Substitutions in an antibody Fv designed against a Haloactinospora alba excisionase family protein

The target is an excisionase family DNA binding protein from Haloactinospora alba, possibly a single domain of it. The site spans helices and their adjoining loops.

Target sequence: MSIPHSWPAPLLRPGDVAEVFGVTTSTVNVWVREGRLSPVVVTPGGHRRFLPDDVHTLLAAIHHQDGGGQA

Starting Fv: VH: EVQLQQSGAELVRPGSSVKISCKGSGYTFTDYSMNWVKQRPGQGLEWIGQINPYYDFVNYNGKFKGKATLTADKSSSTAYMQLSSLTSEDSAVYFCASARATGSSGMQFWGQGTSVTVSS VL: DIVLTQSPASLTVSLGQRATISCRASESLYDDGRNKLHWYQQKPGQPPKLLIYRASTLESGIPARFSGSGSRTDFTLTINPVEADDVATYYCQQSFRVPYTFGGGTKLEIK

Co-folded model of the target and the binder:
């Protein structure tokens, strides 16, 4: 276990990320494999954890892509 | 004590719009998603959508896309739902309900409901 | 969309007896180690009240005579013993994926 004591906010489970977007962890796993999202730590049990700020970054990228068609 | 206080009953004409507010107190507003639920008289419950005020991100029930617009003001801990192009099918009680943004804990806190009546 | 089918639609029991309400989902609600199924009580003129979340966890302030069980597609709410205050309509609801959906409700009455 190497999660830093001083992280500014609680780390997110894959299911917590999925809930923001209304999807399942299957989708979150695809994003990790595609490099669109990276876990900040993997616990000794193999459980991924994510930063809330990286979820913000992913949201901005998705919104840009969805509404990013130039007129 | 946690409270979700909704704005008062609305009597409106077809084709108009209405904006319902839901003010949260007694908890950290940005730690919870705000959900909106419709209930027609004598009927069951229908989920409209949710806003995550931390991310300013909205998930809609596709049935309500174009009908409902969800927003939130973090500085006043208030969520809003605007219903547009109102018809008699929109006459219902509308609830706001807060769920923790993590942990899948269900909708823990509920507002008192706002009655919307659309009449000609 | 995920369909939640509750049975029975209405239920009449005697005070002190056990009431059992079923919720069946059209697909598994299990993700991230959790069954994303929740139970609510609603009395006339009131908002719903959360009873049980994640299938089996009792919400704070809810009497222990309420319990939830089941997993994946088949879920049960149990009230034992039934008291007069339990006259209400009960709903299951899934938060597995959007759109979130509710069951059709089960009305509990006491004879």
């Amino acid at each position: 276990m190497s999660i830093p004591h001083s992280w500014p906010a609680p780390l997110l489970r894959p299911g917590d990320v999925a809930e923001v977007f209304g999807v399942t962890t299957s989708t979150v796993n695809v994003w990790v494999r595609e490099g669109r999202l990276s876990p900040v730590v993997v616990t000794p049990g193999g459980h991924r954890r994510f930063l809330p700020d990286d979820v913000h970054t992913l949201l901005a990228a998705i919104h840009h892509q969805d509404g990013g068609g130039q007129a | 004590e946690v409270q979700l206080q909704q704005s008062g009953a609305e009597l409106v004409r077809p084709g108009s719009s209405v904006k319902i507010s839901c003010k949260g107190s007694g908890y950290t507003f940005t730690d919870y998603s705000m959900n909106w639920v419709k209930q027609r008289p004598g009927q069951g419950l229908e989920w409209i959508g949710q806003i995550n005020p931390y991310y300013d991100f909205v998930n809609y029930n596709g049935k309500f896309k174009g009908k409902a617009t969800l927003t939130a003001d973090k500085s006043s801990s208030t969520a809003y739902m605007q219903l547009s192009s109102l018809t008699s099918e929109d006459s219902a009680v509308y609830f706001c309900a807060s769920a923790r943004a993590t942990g899948s804990s269900g909708m823990q806190f509920w507002g008192q409901g706002t009655s919307v009546t659309v009449s000609s | 969309d995920i369909v939640l089918t509750q049975s029975p639609a209405s239920l009449t029991v005697s005070l002190g007896q056990r009431a059992t309400i079923s919720c069946r989902a059209s697909e598994s609600l299990y993700d991230d180690g959790r069954n994303k199924l929740h139970w609510y009580q609603q009395k006339p003129g009131q908002p719903p009240k959360l009873l049980i979340y994640r299938a089996s966890t009792l919400e704070s302030g809810i009497p222990a005579r309420f319990s939830g069980s089941g997993s994946r597609t088949d879920f049960t709410l149990t009230i034992n013993p039934v008291e007069a205050d339990d006259v209400a309509t009960y709903y299951c609801q899934q938060s597995f994926r959007v759109p979130y959906t509710f069951g059709g409700g089960t009305k509990l009455e006491i004879k």

Heavy- and light-chain residues carry the prefixes H: and L: and are numbered sequentially along each chain; unprefixed residues are the target's. Initially, CDR-H2 covers a largely hydrophobic patch (V20, F21, V55, H56, L59), CDR-H3 meets the acidic D16 and E19, and the light chain reaches R13, G15, G22, T24 and T25. All structures and binding effects are computed with a model, not measured. Each trial is compared with the best design so far, called the reference.

Trial 1. L:D31Y replaces a CDR-L1 aspartate that packs against T24 and T25 and hydrogen-bonds to both the backbone and side chain of T25. Predicted affinity is lower. The variant has no reliable pose, but a bulky phenol probably cannot reproduce the short carboxylate's hydrogen bonds.

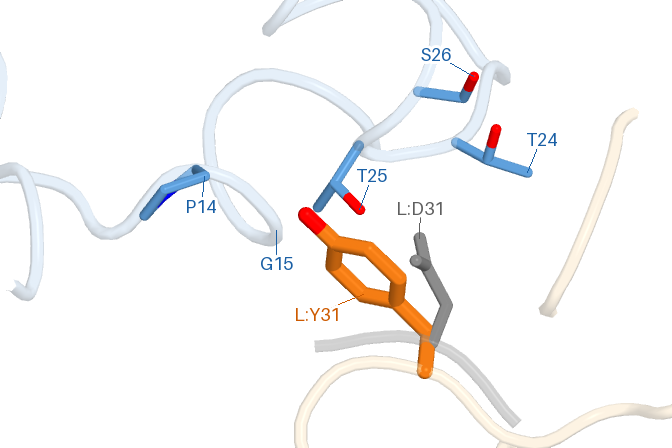
L:D31Y overlaid on the reference pose near G15, T24 and T25, with the old side chain gray, the new one orange and target residues blue. Only one of the repeated predictions is pictured each time, with dashes for its possible hydrogen bonds; the description keeps to bonds found in a majority of the models.

Trial 2. H:Y55I + L:D32Y + L:R97D alters three loops. H:Y55 lies against V20, V55, H56 and L59; L:D32 forms a salt bridge with R13, hydrogen-bonds to R13 and G15, and touches T25; L:R97 grazes G22. The modelled interface deteriorates. No dependable pose emerges, and the loss of either aromatic packing or the salt bridge could be responsible.

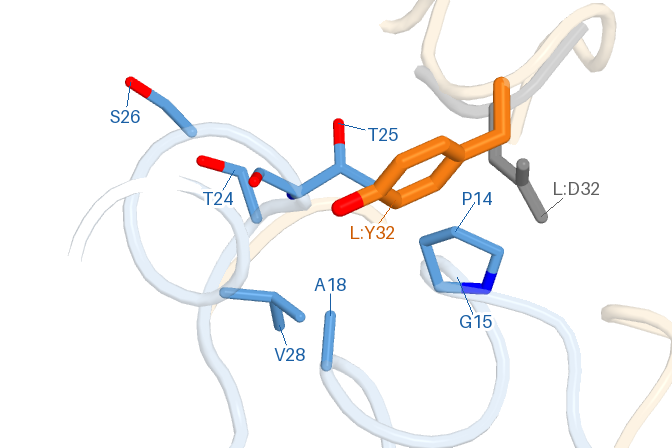
L:D32Y overlaid on the reference pose near P14, G15 and T25.

Trial 3. L:D32S + L:Y100G changes the partner of R13 and a CDR-L3 tyrosine that only brushes E19. The predicted effect is negative, and the binding mode is uncertain. Serine cannot pair with the charge of R13, although glycine might also loosen CDR-L3.

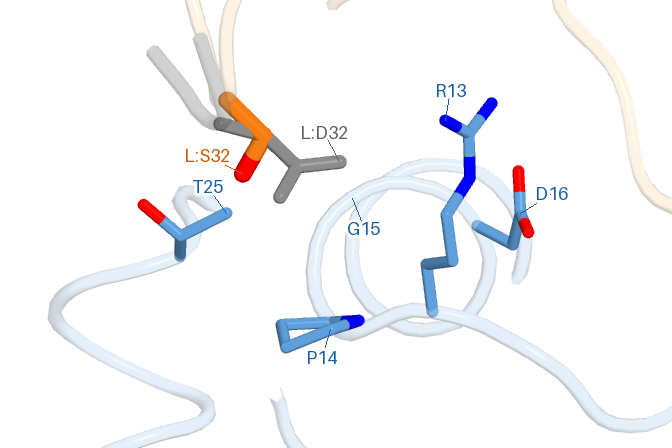
L:D32S with R13, G15, D16 and T25.

Trial 4. H:Y55L + L:R34W replaces the tyrosine on the hydrophobic patch and an arginine that forms a salt bridge with D16 while lying against the like-charged R13. The pair is expected to hurt binding. The new contacts are unresolved; leucine may cover the patch less fully, and tryptophan gives up the ion pair.

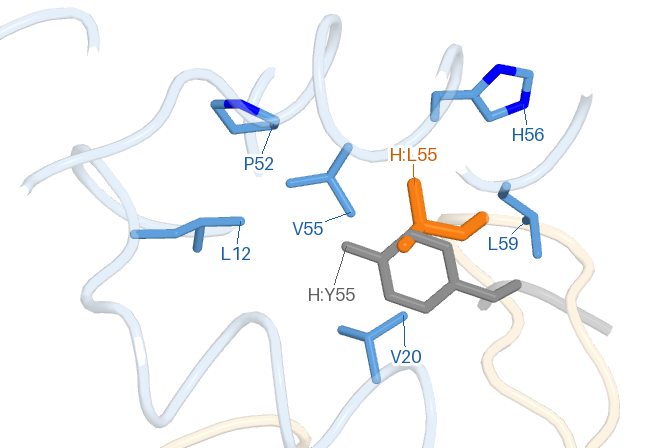
H:Y55L with V20, V55, H56 and L59.

Trial 5. H:F57D + L:D32E changes a phenylalanine resting on V20, F21, L59 and H63, and lengthens the acid facing R13. Predicted affinity falls, with no trustworthy pose. A carboxylate is probably costly to bury against nonpolar residues, while glutamate keeps the charge but may overshoot the G15 backbone.

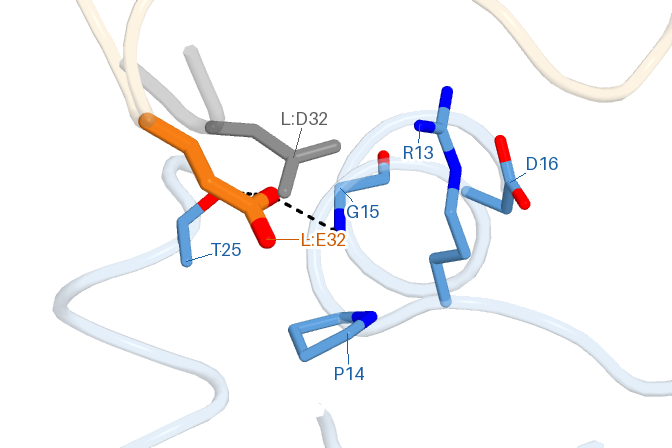
L:D32E with R13, G15, D16 and T25.

Trial 6. H:Y54H + H:F57L + H:A101G combines a change at the same phenylalanine with two at the margin: H:Y54 skims P52, D53 and H56, and H:A101 skims E19. The modelled interface worsens, and the Fv cannot be placed with confidence. Leucine preserves hydrophobicity, so its branched shape or either accompanying substitution may be the cause.

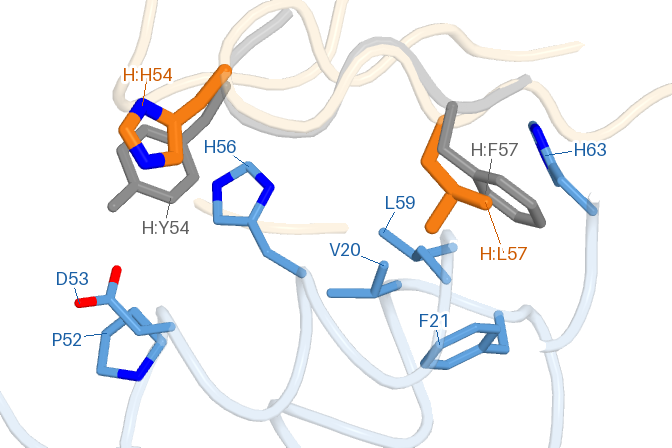
H:F57L and H:Y54H overlaid on the reference pose near V20, F21, P52, H56 and L59.

Trial 7. H:T102K + H:S104Y enlarges two CDR-H3 residues, a threonine touching D16 and a serine hydrogen-bonded to E19. Predicted affinity is essentially unchanged, and the starting design remains the reference. The lysine lies along P10, L12 and D16 and bonds to the L11 backbone, while the tyrosine packs against E19 and bonds to it through its own backbone. Elsewhere, H:Y55 gains a hydrogen bond to the P52 backbone, H:G103 and L:K36 engage E19, and L:R34 loses its salt bridge with D16. Gains and losses may cancel.

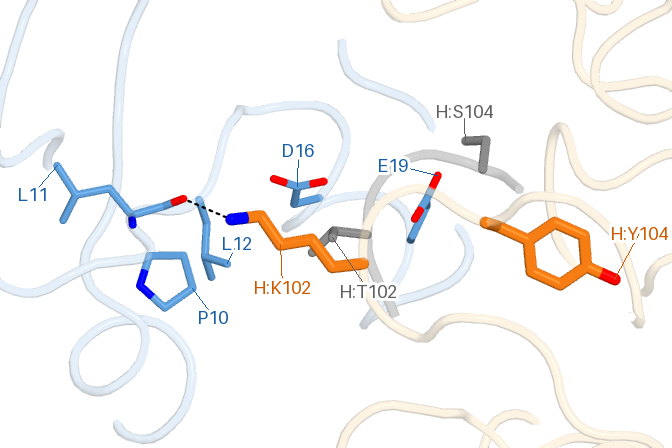
H:T102K and H:S104Y with P10, L11, L12, D16 and E19.

Trial 8. H:F57M + L:F96R replaces two phenylalanines, one on V20, F21, L59 and H63, the other against T24. The predicted effect is positive, and this variant becomes the reference. Methionine retains V20, F21 and L59 but not H63, and the arginine makes no persistent target contact. A flexible nonpolar chain plausibly suits the patch, but the contacts do not explain the gain, and neither substitution can be credited alone.

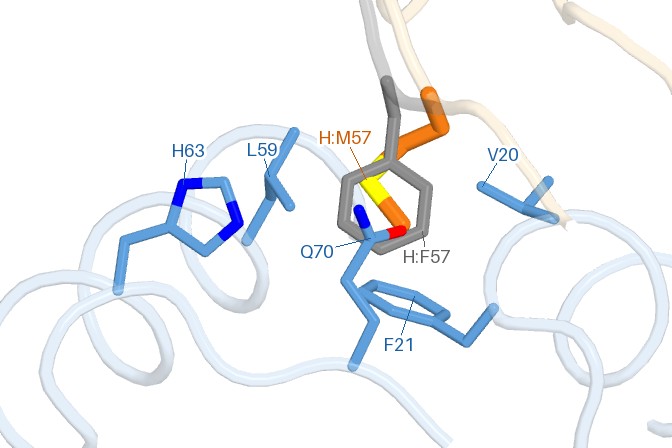
H:F57M with V20, F21, L59 and H63.

Trial 9. H:S104G removes the serine side chain at a position that hydrogen-bonds to E19. Predicted affinity is higher, and the substitution is carried forward. Glycine makes only marginal contact with E19, and L:D32 now sits near the like-charged D16. Neither change accounts for the benefit, which may instead come from greater backbone freedom in CDR-H3.

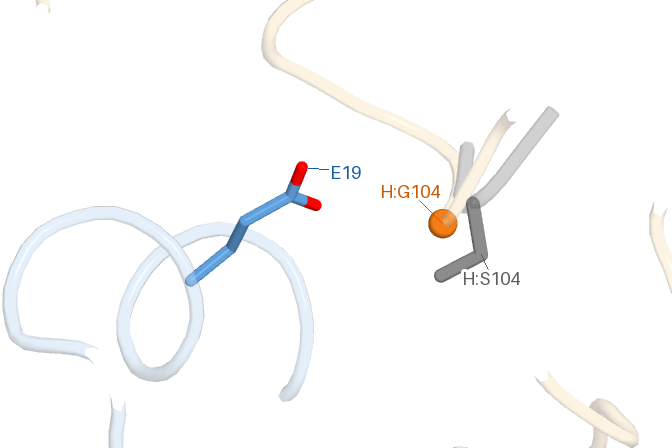
H:S104G with E19.

Trial 10. H:N59S + L:D32Y replaces an asparagine hydrogen-bonded to the V20 backbone and the aspartate engaging R13 and G15. The modelled interface deteriorates sharply, leaving no credible pose. Serine may be too short to reach V20, and tyrosine removes the salt bridge, so two polar anchors are probably lost together.

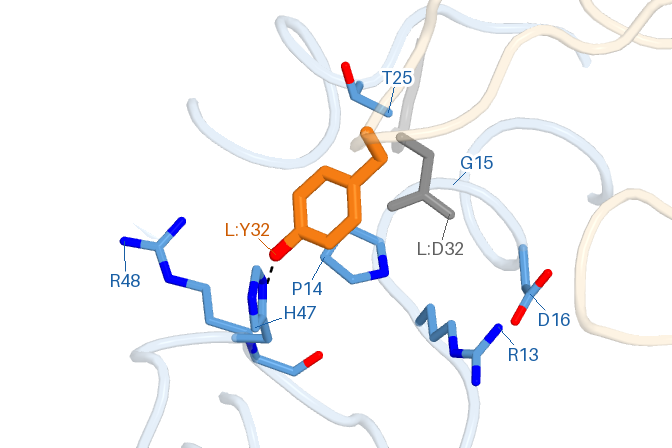
L:D32Y with R13, G15, D16 and T25.

Trial 11. H:Y55R + H:G104L + L:R34Y changes the tyrosine on V20, P52, V55, H56 and L59, the glycine beside E19, and an arginine now merely close to R13. Predicted affinity is much lower, and the pose is undetermined. Placing a charge on the hydrophobic patch is a plausible cause; leucine may also forfeit the advantage of glycine.

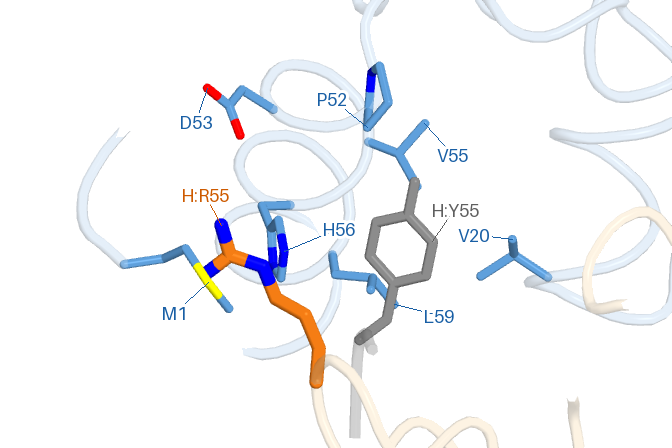
H:Y55R overlaid on the reference pose near V20, P52, V55, H56 and L59.

Trial 12. H:G104D + L:V98Y alters that glycine and a CDR-L3 valine that packs against G22 and shares a backbone-to-backbone hydrogen bond with it. The combination is expected to hurt binding badly. No pose is well supported, but aspartate would likely repel E19, and tyrosine could crowd the close approach to G22.

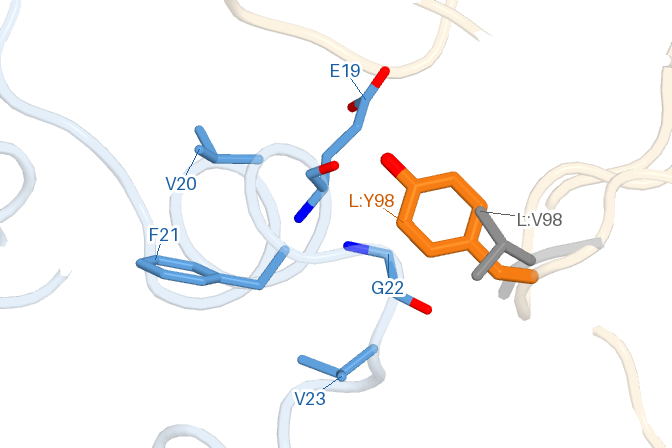
L:V98Y overlaid on the reference pose near F21, G22 and V23.

Trial 13. H:M57Y + L:E59Q + L:V98A changes the methionine on V20, F21 and L59, a CDR-L2 glutamate with no lasting target contact, and the valine at G22. The modelled interface improves, and all three enter the reference. Tyrosine packs against F21 and L59, glutamine stays out of contact, and alanine preserves both interactions with G22. In addition, W7 joins the interface, packing against H:Y54 and H:Y55 and hydrogen-bonding to the H:T30 backbone. This broader footprint may explain the gain, though no single substitution is isolated.

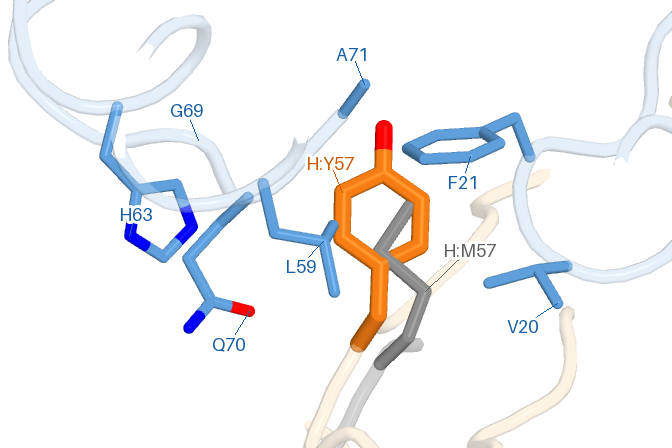
H:M57Y with V20, F21, L59 and H63.

Trial 14. H:Y55N + H:N59S + L:D31E replaces three well-connected residues. H:Y55 covers W7 and the hydrophobic patch and bonds to the P52 backbone, H:N59 bonds to V20 and touches F21, and L:D31 bonds to T25. The predicted effect is strongly negative, with no reliable placement. Asparagine probably leaves the patch poorly covered, while the other two substitutions alter the reach of hydrogen-bonding groups.

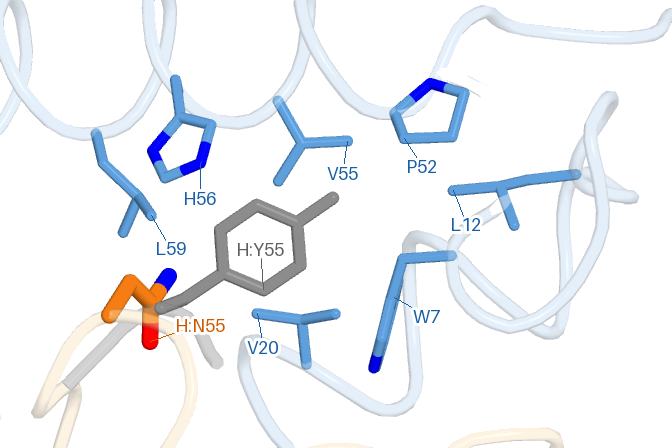
H:Y55N overlaid on the reference pose near W7, V20, V55, H56 and L59.

Trial 15. H:N52G + H:Y55H + L:D32N changes an asparagine at the edge of W7 and V20, the tyrosine on the patch, and the acid paired with R13. Predicted affinity drops steeply, and the contacts cannot be assigned. Histidine is smaller and more polar than tyrosine, and asparagine keeps the shape of aspartate without its charge, so even these close analogues may be inadequate.

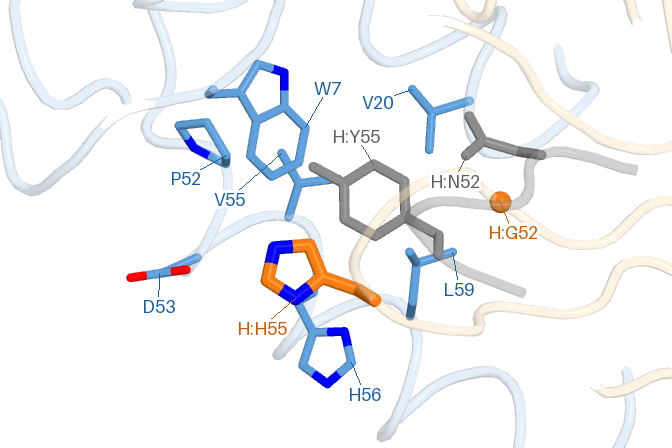
H:Y55H and H:N52G with W7, V20, P52, V55, H56 and L59.

The best design overall is that of trial 13, which differs from the start by H:F57Y + H:S104G + L:E59Q + L:F96R + L:V98A. Its predicted affinity is much higher than that of the starting Fv, and its modelled interface is moderately confident.

Final Fv: VH: EVQLQQSGAELVRPGSSVKISCKGSGYTFTDYSMNWVKQRPGQGLEWIGQINPYYDYVNYNGKFKGKATLTADKSSSTAYMQLSSLTSEDSAVYFCASARATGGSGMQFWGQGTSVTVSS VL: DIVLTQSPASLTVSLGQRATISCRASESLYDDGRNKLHWYQQKPGQPPKLLIYRASTLQSGIPARFSGSGSRTDFTLTINPVEADDVATYYCQQSRRAPYTFGGGTKLEIK

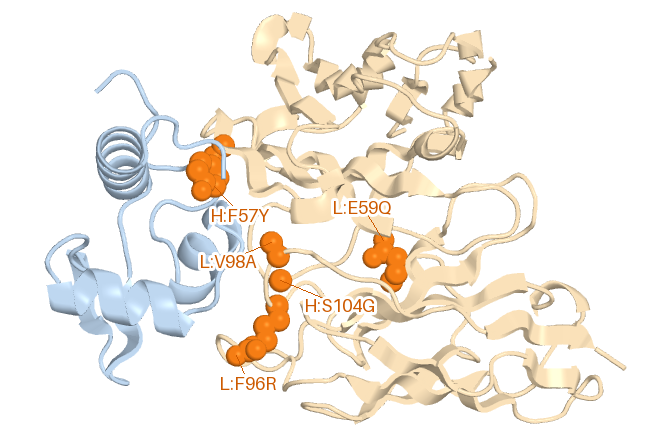
The final complex, with the target pale blue, the binder pale orange and side chains that differ from the start as orange spheres.

For this target, the predictions favor broad hydrophobic cover from CDR-H2 combined with short polar anchors. Tyrosine at H:55 spans W7, V20, V55, H56 and L59, and methionine or tyrosine at H:57 covers F21 and L59. Aspartates at L:31 and L:32 engage T25 and R13 with G15, respectively, and H:N59 bonds to the V20 backbone. Every variant altering H:Y55, H:N59, L:D31 or L:D32 has lower predicted affinity, although only L:D31Y is tested alone.

Small residues appear to suit the places where the binder's backbone makes the contact. In the final model, glycines at H:103 and H:104 bond to E19, the first also to D16, and alanine at L:98 suffices against G22. The predictions argue against charged or small polar residues on the hydrophobic patch, an acid beside E19, bulk at L:31 or L:98, and changes to the length or charge of the two CDR-L1 aspartates.